Tuning an antibody Fv against a fungal SCP2 domain

The surface this antibody covers on its target, a fungal SCP2 domain-containing protein, has two sides to its character. One is a helical patch rich in methionine, and the other is a stretch of strand and loop carrying lysines and an arginine. Every structure and effect described here comes from a prediction model, and real binding may differ.

Target sequence: MSDVKVPGFQASELIAGLQTAFGKYSDTEKQAEIKKNNGIFELQVTNDKKETATWTIDLKKTGTVYKGKAQPKADVTIILSDATLMELASGKLNGQKAYMTGKLKTRGNMMLATKLDGVLKGAKAKL

Starting Fv: VH: EVQLVESGGGLIQPGGSLRLSCAASGLTFSDYMDSWVRQAPGKGLEWVSVIINRDMFRYADSVKGRFTISRDNSKNTLYLQMNSLRAEDTAVYYCARQESFGFSWGQGTLVTVSS VL: DIQMTQSPSSLSASVGDRVTITCQASQDDGVYPNWYQQKPGKAPKLLIYDEDTLQTGVPSRFSGSGSGTDFTFTISSLQPEDIATYYCQQSVALPLTFGQGTRLEIK

Predicted starting complex, target first:
């Protein structure tokens, strides 16, 4: 697996875990997640030192996670803090509430963005 | 496609109240984002309010404290309670449902606030 | 709040002309605007979403482009039925603000 960790981000362990969880999916399970989400999520994450890291979750074609900008173009780009991403993954915050309160901003398919917490929580369970 | 029909507009004096309704046809789920958007005569579009559910909603600063958005999911109906109406609230009010991309719009209902 | 500044406020062009309308966002937060067409007495109609993607059934003469804070809506060959007011809208953050509109007329 390629290394998706970026120093200085709490999200690094979360994203690495997501990559590992997707690697454990059977082809049938991967296709189910792709059918369920049918989207490429680009995450632009900012830490408490104002540094930015970008990750892509491809739940449209490949069922994979990688570091960097989406290729092909993301269906949604989600802009949020490292802390907010961890709250979404832990279930302390759902995506709709995060959007409503300004804790995340979106570009592209807004309704897809509000489902990010489900994507993160599902993968966490596989760890 | 959802079809949206607004009602409840009319002529009202400043300080008065009106309640707008927007009936949606077709199947719906409780987590839709529904909005009110208004357009003063000869002016542009202004977003007024959004609701996801009974606990998650937001207002434009121009209407905070005077307008209340609500939704009855069993009736698939969106509401806007408008209190303390002012002349600058005169507009066509559209309900709009967030699709995956952009809004599905109703045809609008006219609210005129005048002495 | 993200403000959308649209220009020109009105535009007159001949059938067959290339028409360009611009929209500028007050913040570079990855804004990718939607574009709406509104004919008199009618609700707005979505033409372009996510900056450059045509809504189903929209003629290919309509297009969108841009980057950063500067976005462009183009009609490649103006048709008589394109008389309308056009609006950009940002959908990045609440409130979901619109540009002031561009009234397009045929000479």
């Amino acid at each position: 697996m390629s290394d998706v960790k970026v120093p200085g981000f709490q999200a690094s362990e979360l994203i690495a875990g997501l990559q590992t969880a997707f690697g454990k999916y059977s082809d049938t399970e991967k296709q189910a997640e792709i059918k369920k989400n049918n989207g490429i999520f680009e995450l632009q994450v900012t830490n408490d030192k104002k540094e930015t890291a970008t990750w892509t979750i491809d739940l449209k074609k490949t069922g994979t996670v990688y570091k960097g900008k989406a290729q092909p173009k993301a269906d949604v780009t989600i802009i949020l803090s490292d802390a907010t991403l961890m709250e979404l993954a832990s279930g302390k915050l759902n995506g709709q509430k995060a959007y409503m309160t300004g804790k995340l901003k979106t570009r592209g398919n807004m309704m897809l963005a509000t489902k990010l917490d489900g994507v993160l929580k599902g993968a966490k369970a596989k760890l | 496609e959802v079809q949206l029909v607004e009602s409840g507009g009319g002529l009202i004096q400043p300080g008065g109240s009106l309640r707008l309704s927007c009936a949606a046809s077709g199947l719906t789920f409780s987590d839709y984002m529904d909005s009110w958007v208004r357009q003063a005569p000869g002016k542009g579009l202004e977003w007024v309010s959004v609701i996801i559910n009974r606990d998650m909603f937001r207002y434009a600063d121009s209407v905070k404290g005077r307008f209340t958005i609500s939704r009855d999911n069993s009736k698939n109906t969106l509401y806007l309670q408008m209190n303390s109406l002012r002349a600058e609230d005169t507009a066509v009010y559209y309900c709009a449902r967030q699709e995956s991309f952009g809004f599905s719009w109703g045809q609008g209902t006219l609210v005129t606030v005048s002495s | 709040d993200i403000q959308m500044t649209q220009s020109p406020s009105s535009l007159s062009a001949s059938v067959g002309d290339r028409v360009t309308i611009t929209c500028q966002a007050s913040q570079d937060d990855g804004v990718y605007p939607n574009w709406y067409q509104q004919k008199p007495g009618k609700a707005p109609k979505l033409l372009i979403y996510d900056e450059d993607t045509l809504q189903t059934g929209v003629p290919s003469r309509f297009s969108g482009s841009g980057s950063g804070t500067d976005f462009t809506f183009t009609i490649s060959s103006l048709q008589p039925e394109d008389i309308a007011t056009y609006y950009c809208q940002q959908s990045v953050a609440l409130p979901l603000t619109f540009g002031q509109g561009t009234r397009l007329e045929i000479k």

Numbering runs sequentially along each chain, with no antibody scheme applied. Binder residues are labelled heavy or light.

At the start, heavy M33, V50, I52 and M56, together with light L94, cover the helical patch of target Q96, Y99, M100 and M110. Light V92 makes a backbone-to-backbone hydrogen bond with target T106, while light D29 and D50 form salt bridges with target K105 and K73. Each round is built on the working design, the best so far, and compared with it.

Round 1 combines light V31Q in CDR-L1 with light D52E in CDR-L2, and predicted binding is essentially unaltered. Light 31 only grazes target R107 as either residue, and neither acid at light 52 holds a steady contact. Both seem too peripheral here to matter, and the starting design stays.

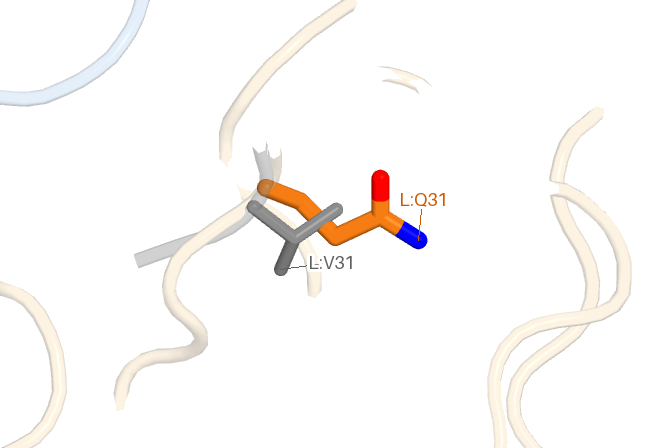
Light V31Q, with the old side chain gray and the new one orange; target residues, blue in these close-ups, are too distant to appear here. In every panel, a dashed line is a polar contact in that particular model; the text follows the consensus of the predictions, so the two can differ.

Under light Y32R in CDR-L1, round 2, predicted affinity moves upward. The tyrosine lies against target R107, and the arginine keeps that contact while bringing its positive charge near target K73. Arginines can stack on one another, but nearby like charges usually cost something, so the contacts don't really explain the gain. Light R32 enters the working design.

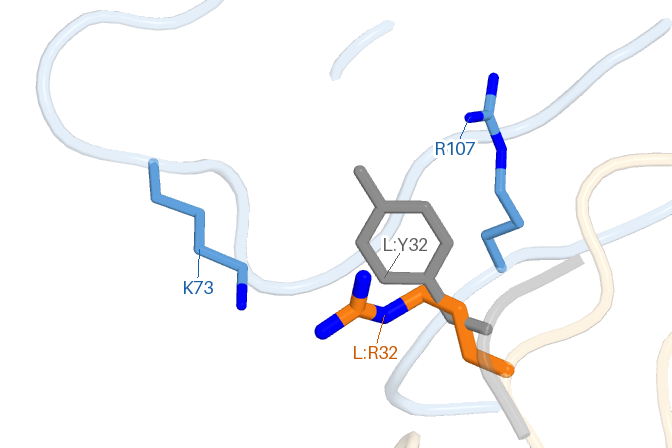
Light Y32R with target K73 and R107.

Round 3 brings heavy S100F and F101L in CDR-H3, plus light D50R and A93V, and the expected interface is far worse. Beforehand, heavy S100 shares a backbone hydrogen bond with target M110, heavy F101 rests on target G108 and N109, light D50 skims target K73, and light A93 touches target K105. The variant has no reliable docked position, so its contacts are unknown. Reshaping CDR-H3 or reversing a charge beside a lysine could each be responsible. None of the mutations is kept.

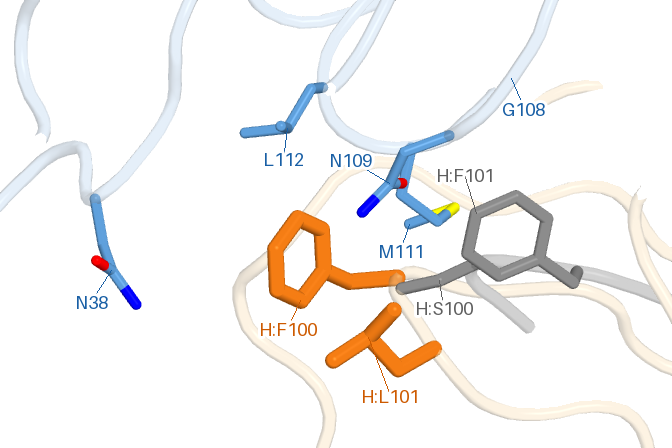
Heavy S100F and F101L, laid onto the earlier design's pose, with target N38, G108, N109, M111 and L112.

In round 4, heavy M56Q with light G30Y, S91A and V92Y is predicted to be very harmful to binding. Locally, things look fine. Heavy Q56 adds a hydrogen bond to target N94, light Y30 gains a backbone hydrogen bond to target R107, and light A91 preserves the one to target Y99. Light Y92 keeps its bond to target T106 and spreads over target I79 and R107. However, light D29 loses its salt bridge to target K105. Perhaps the tyrosines crowd this strand surface, though no mutation is isolated. The working design stands.

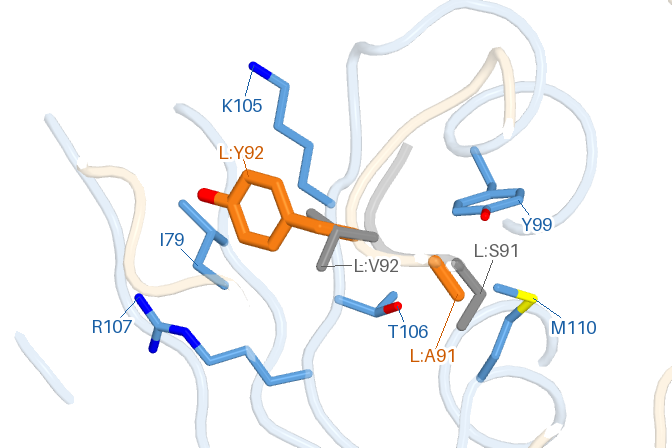
Light V92Y and S91A with target I79, Y99, K105, T106, R107 and M110.

Round 5 tests heavy M56Y, heavy F101G and light S91L, and modelled engagement of the target falls sharply. The original residues contact target Q96 and K97, G108 and N109, and Y99, respectively, but the variant cannot be placed with confidence. Glycine removes the ring from CDR-H3 while the other mutations add bulk near the helix, and either might disturb the fit. The set is discarded.

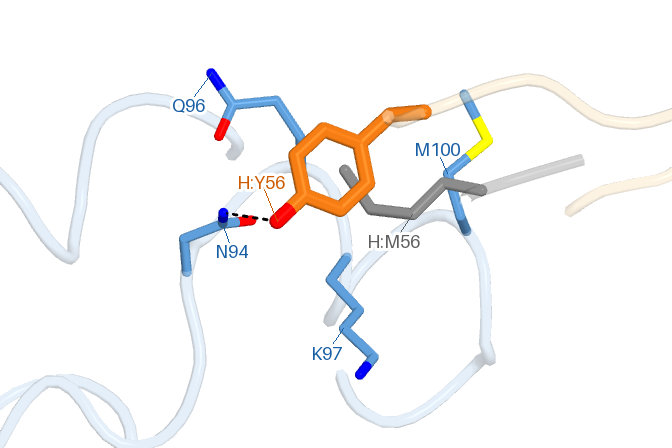
Heavy M56Y with target N94, Q96, K97 and M100.

In round 6, light R32K with light L94P in CDR-L3 makes little difference to predicted binding. Lysine still lies against target R107, and proline still covers target Y99 and M100. Light L96 picks up target M110, while the light D29 salt bridge and the hydrogen bonds from heavy R58 and S100 disappear. The pair seems tolerated, perhaps because it preserves charge at one site and nonpolar character at the other, but it is not adopted.

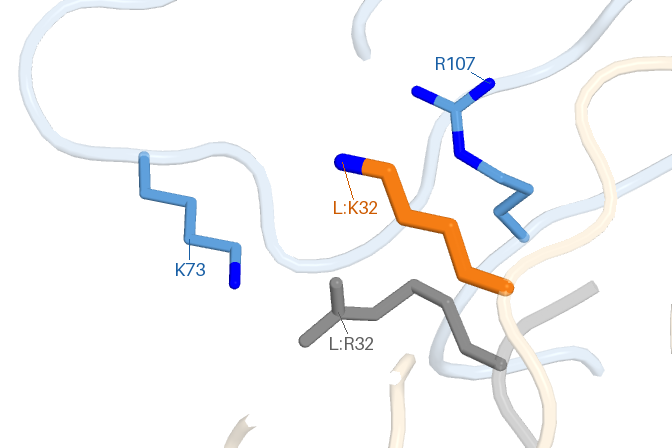
Light R32K with target K73 and R107.

With heavy D55S, heavy F101Y and light G30N in round 7, computed affinity rises. Tyrosine keeps the ring on target G108 and N109, and its added hydroxyl offers a way to bond with the loop nearby: a hydrogen bond to the backbone of target D75 appears. Light N30 settles against target R107, which glycine hardly reached. Heavy 55 has no steady contact before or after. The new contacts plausibly help, although the credit belongs to the group, and all three mutations carry forward.

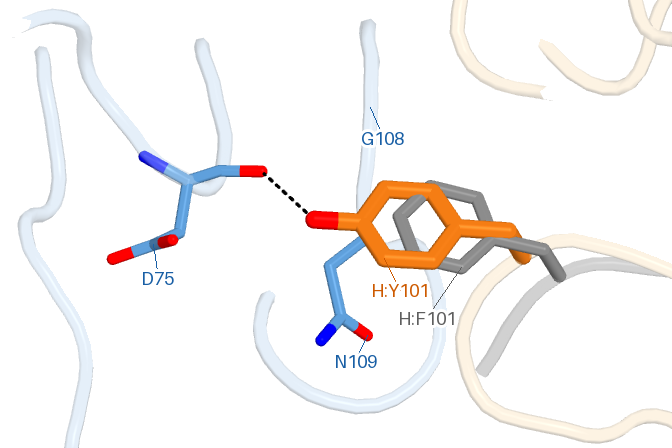
Heavy F101Y with target D75, G108 and N109.

Round 8 pairs light D29L with light N30F, and the predicted interface is much poorer. Phenylalanine reaches target I79 and K105 and makes a backbone hydrogen bond to target R107. Leucine loses the aspartate's faint contact with target R107, and a salt bridge between light D52 and target K73 also goes. My inference is that a less acidic, greasier CDR-L1 suits this basic surface badly. Both mutations are dropped.

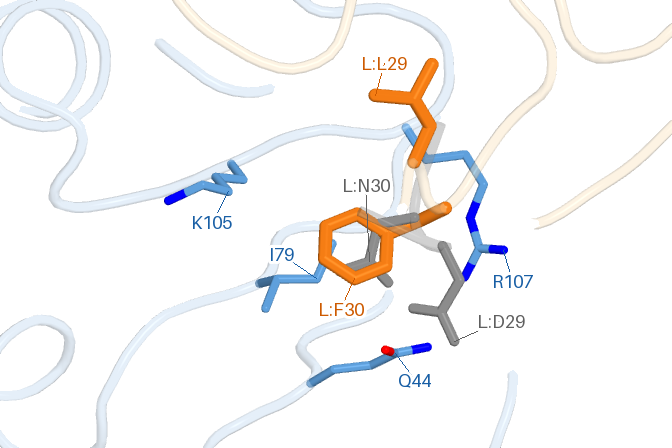
Light N30F and D29L with target Q44, I79, K105 and R107.

Heavy R58H with heavy Y101N, round 9, is expected to damage binding severely. The arginine lies on target M100 and hydrogen bonds to its backbone, whereas histidine scarcely reaches it. Asparagine keeps none of the tyrosine's contacts with target D75, G108 and N109, and heavy S100 loses its backbone bond to target M110. Shortening both side chains probably loosens the heavy chain at separate sites. The working design is unchanged.

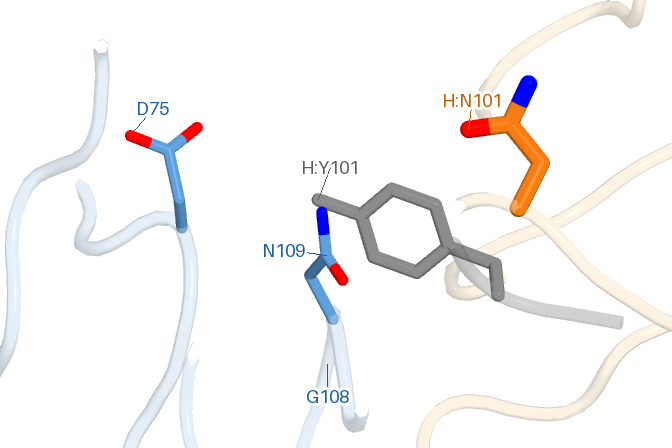
Heavy Y101N with target D75, G108 and N109.

Round 10 introduces light N30G, D50N, D52M and L94S, and modelled target engagement is reduced. Both CDR-L2 aspartates have salt bridges with target K73, which their neutral replacements cannot make. Glycine gives up most of the contact with target R107, while serine still touches target Y99 and M100. Heavy S100 gains a hydrogen bond to target N109, and heavy M56 comes off target Q96. Lost charge pairing is a reasonable suspect, and the set is not retained.

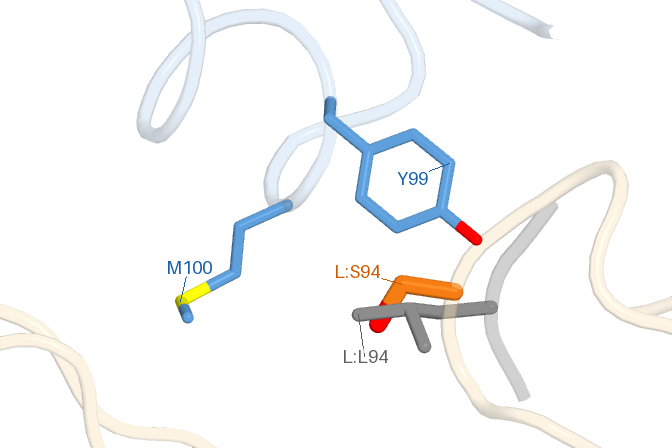
Light L94S with target Y99 and M100.

In round 11, heavy M56G, F57L and E99L with light A93Q boost predicted binding. Glycine surrenders the methionine's packing on target Q96, K97 and M100, and heavy 57 and 99 remain marginal contacts. Light Q93 now lies along target K105, which alanine only brushes. That longer polar side chain may help, or CDR-H2 may sit better with less bulk, but the contacts leave this open. All four join the working design.

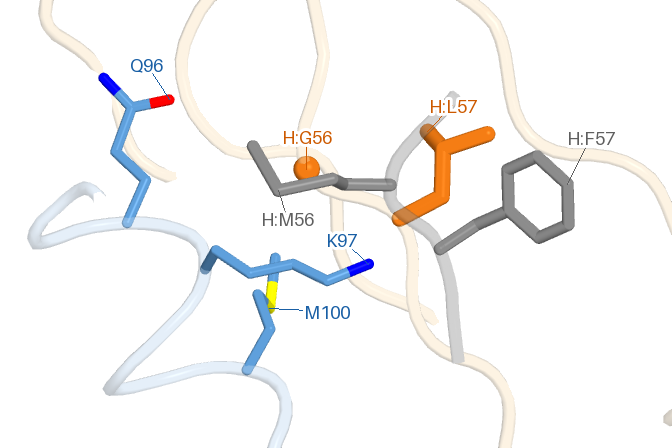
Heavy M56G and F57L with target Q96, K97 and M100.

Under heavy N53S and light E51A in round 12, expected affinity goes up. Serine keeps the hydrogen bond to target Q96 with less bulk, and light 51 has no steady contact either way. Heavy I52 now reaches target M110 and M111, and heavy Q98 bonds to the backbone of target G108. In exchange, heavy V50 leaves target M100, and heavy Y101 lets go of target D75 and N109. This suggests that the heavy chain reseats against the methionines. Both mutations are kept.

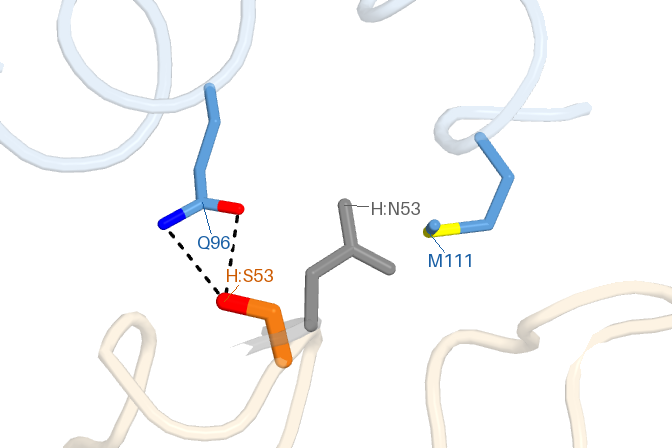
Heavy N53S with target Q96 and M111.

For light V92I in round 13, the predicted interface is about equal to that of the working design. The backbone bond to target T106 survives, and the longer side chain reaches target I79 and K105, while light N30 loses target I79. One contact appears to replace another, so valine stays.

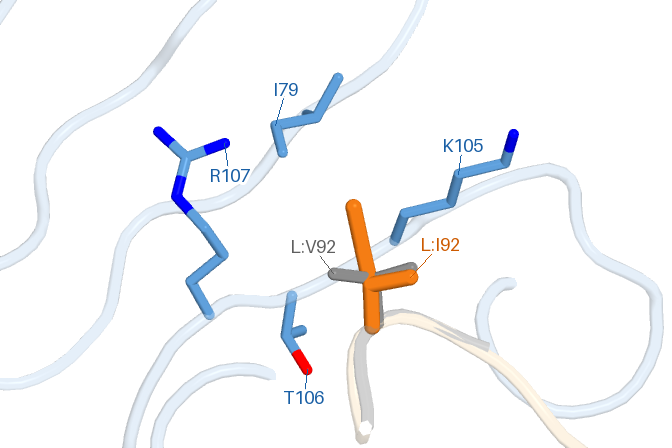
Light V92I with target I79, K105, T106 and R107.

Round 14 makes heavy D31E and G56S with light L94F and L96G, and is predicted to be strongly detrimental. Heavy 31 still only grazes target M111. Heavy S56 gains a hydrogen bond to target Q96, but heavy S55 loses its own. Light F94 covers target Y99 and M100 as leucine does, while light G96 loses a faint contact with target Y99. Heavy M33 slips off target M111, and heavy Q98 trades its bond to the target M110 backbone for packing. Redistributing bulk in CDR-L3 may unsettle the neighbouring heavy loops. Nothing is carried forward.

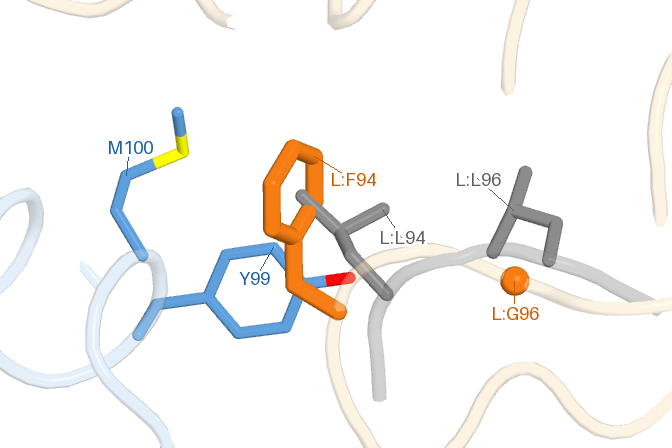
Light L94F and L96G with target Y99 and M100.

The best design overall is the one from round 12, with a confidently modelled interface and far better predicted binding than the start. It carries heavy N53S, D55S, M56G, F57L, E99L and F101Y, and light G30N, Y32R, E51A and A93Q.

Final Fv: VH: EVQLVESGGGLIQPGGSLRLSCAASGLTFSDYMDSWVRQAPGKGLEWVSVIISRSGLRYADSVKGRFTISRDNSKNTLYLQMNSLRAEDTAVYYCARQLSYGFSWGQGTLVTVSS VL: DIQMTQSPSSLSASVGDRVTITCQASQDDNVRPNWYQQKPGKAPKLLIYDADTLQTGVPSRFSGSGSGTDFTFTISSLQPEDIATYYCQQSVQLPLTFGQGTRLEIK

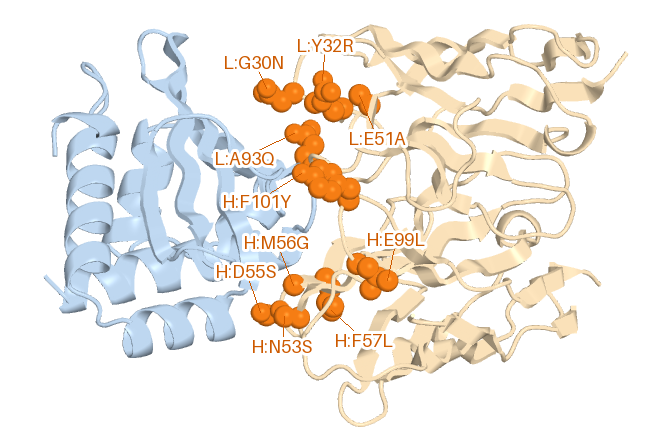
The final complex, with the target pale blue, the binder pale orange and side chains that differ from the start as orange spheres.

So what does this target want? On the helical patch, the predictions favor medium-sized nonpolar side chains at heavy M33, heavy I52 and light L94 over target Y99, M100, M110 and M111, with long heavy R58 beside target M100. Small serines at heavy 53 and 55 hydrogen bond to target Q96. In CDR-H3, the favored arrangement has heavy Q98 bonding to the target backbone and an aromatic ring at heavy 101 against target G108.

On the basic side, the predictions favor acids at light 29 and 50 facing target K105, K73 and R107, with polar light N30 and Q93 alongside. Light 32 does better as arginine than tyrosine, despite its charge. Valine or isoleucine fits at light 92, whose backbone pairs with target T106.

The predictions argue against removing the heavy 101 ring, replacing those light chain acids, or putting aromatics at light 30, 92 or 94. Each of these warnings comes from combined mutations, so none is established for a single position.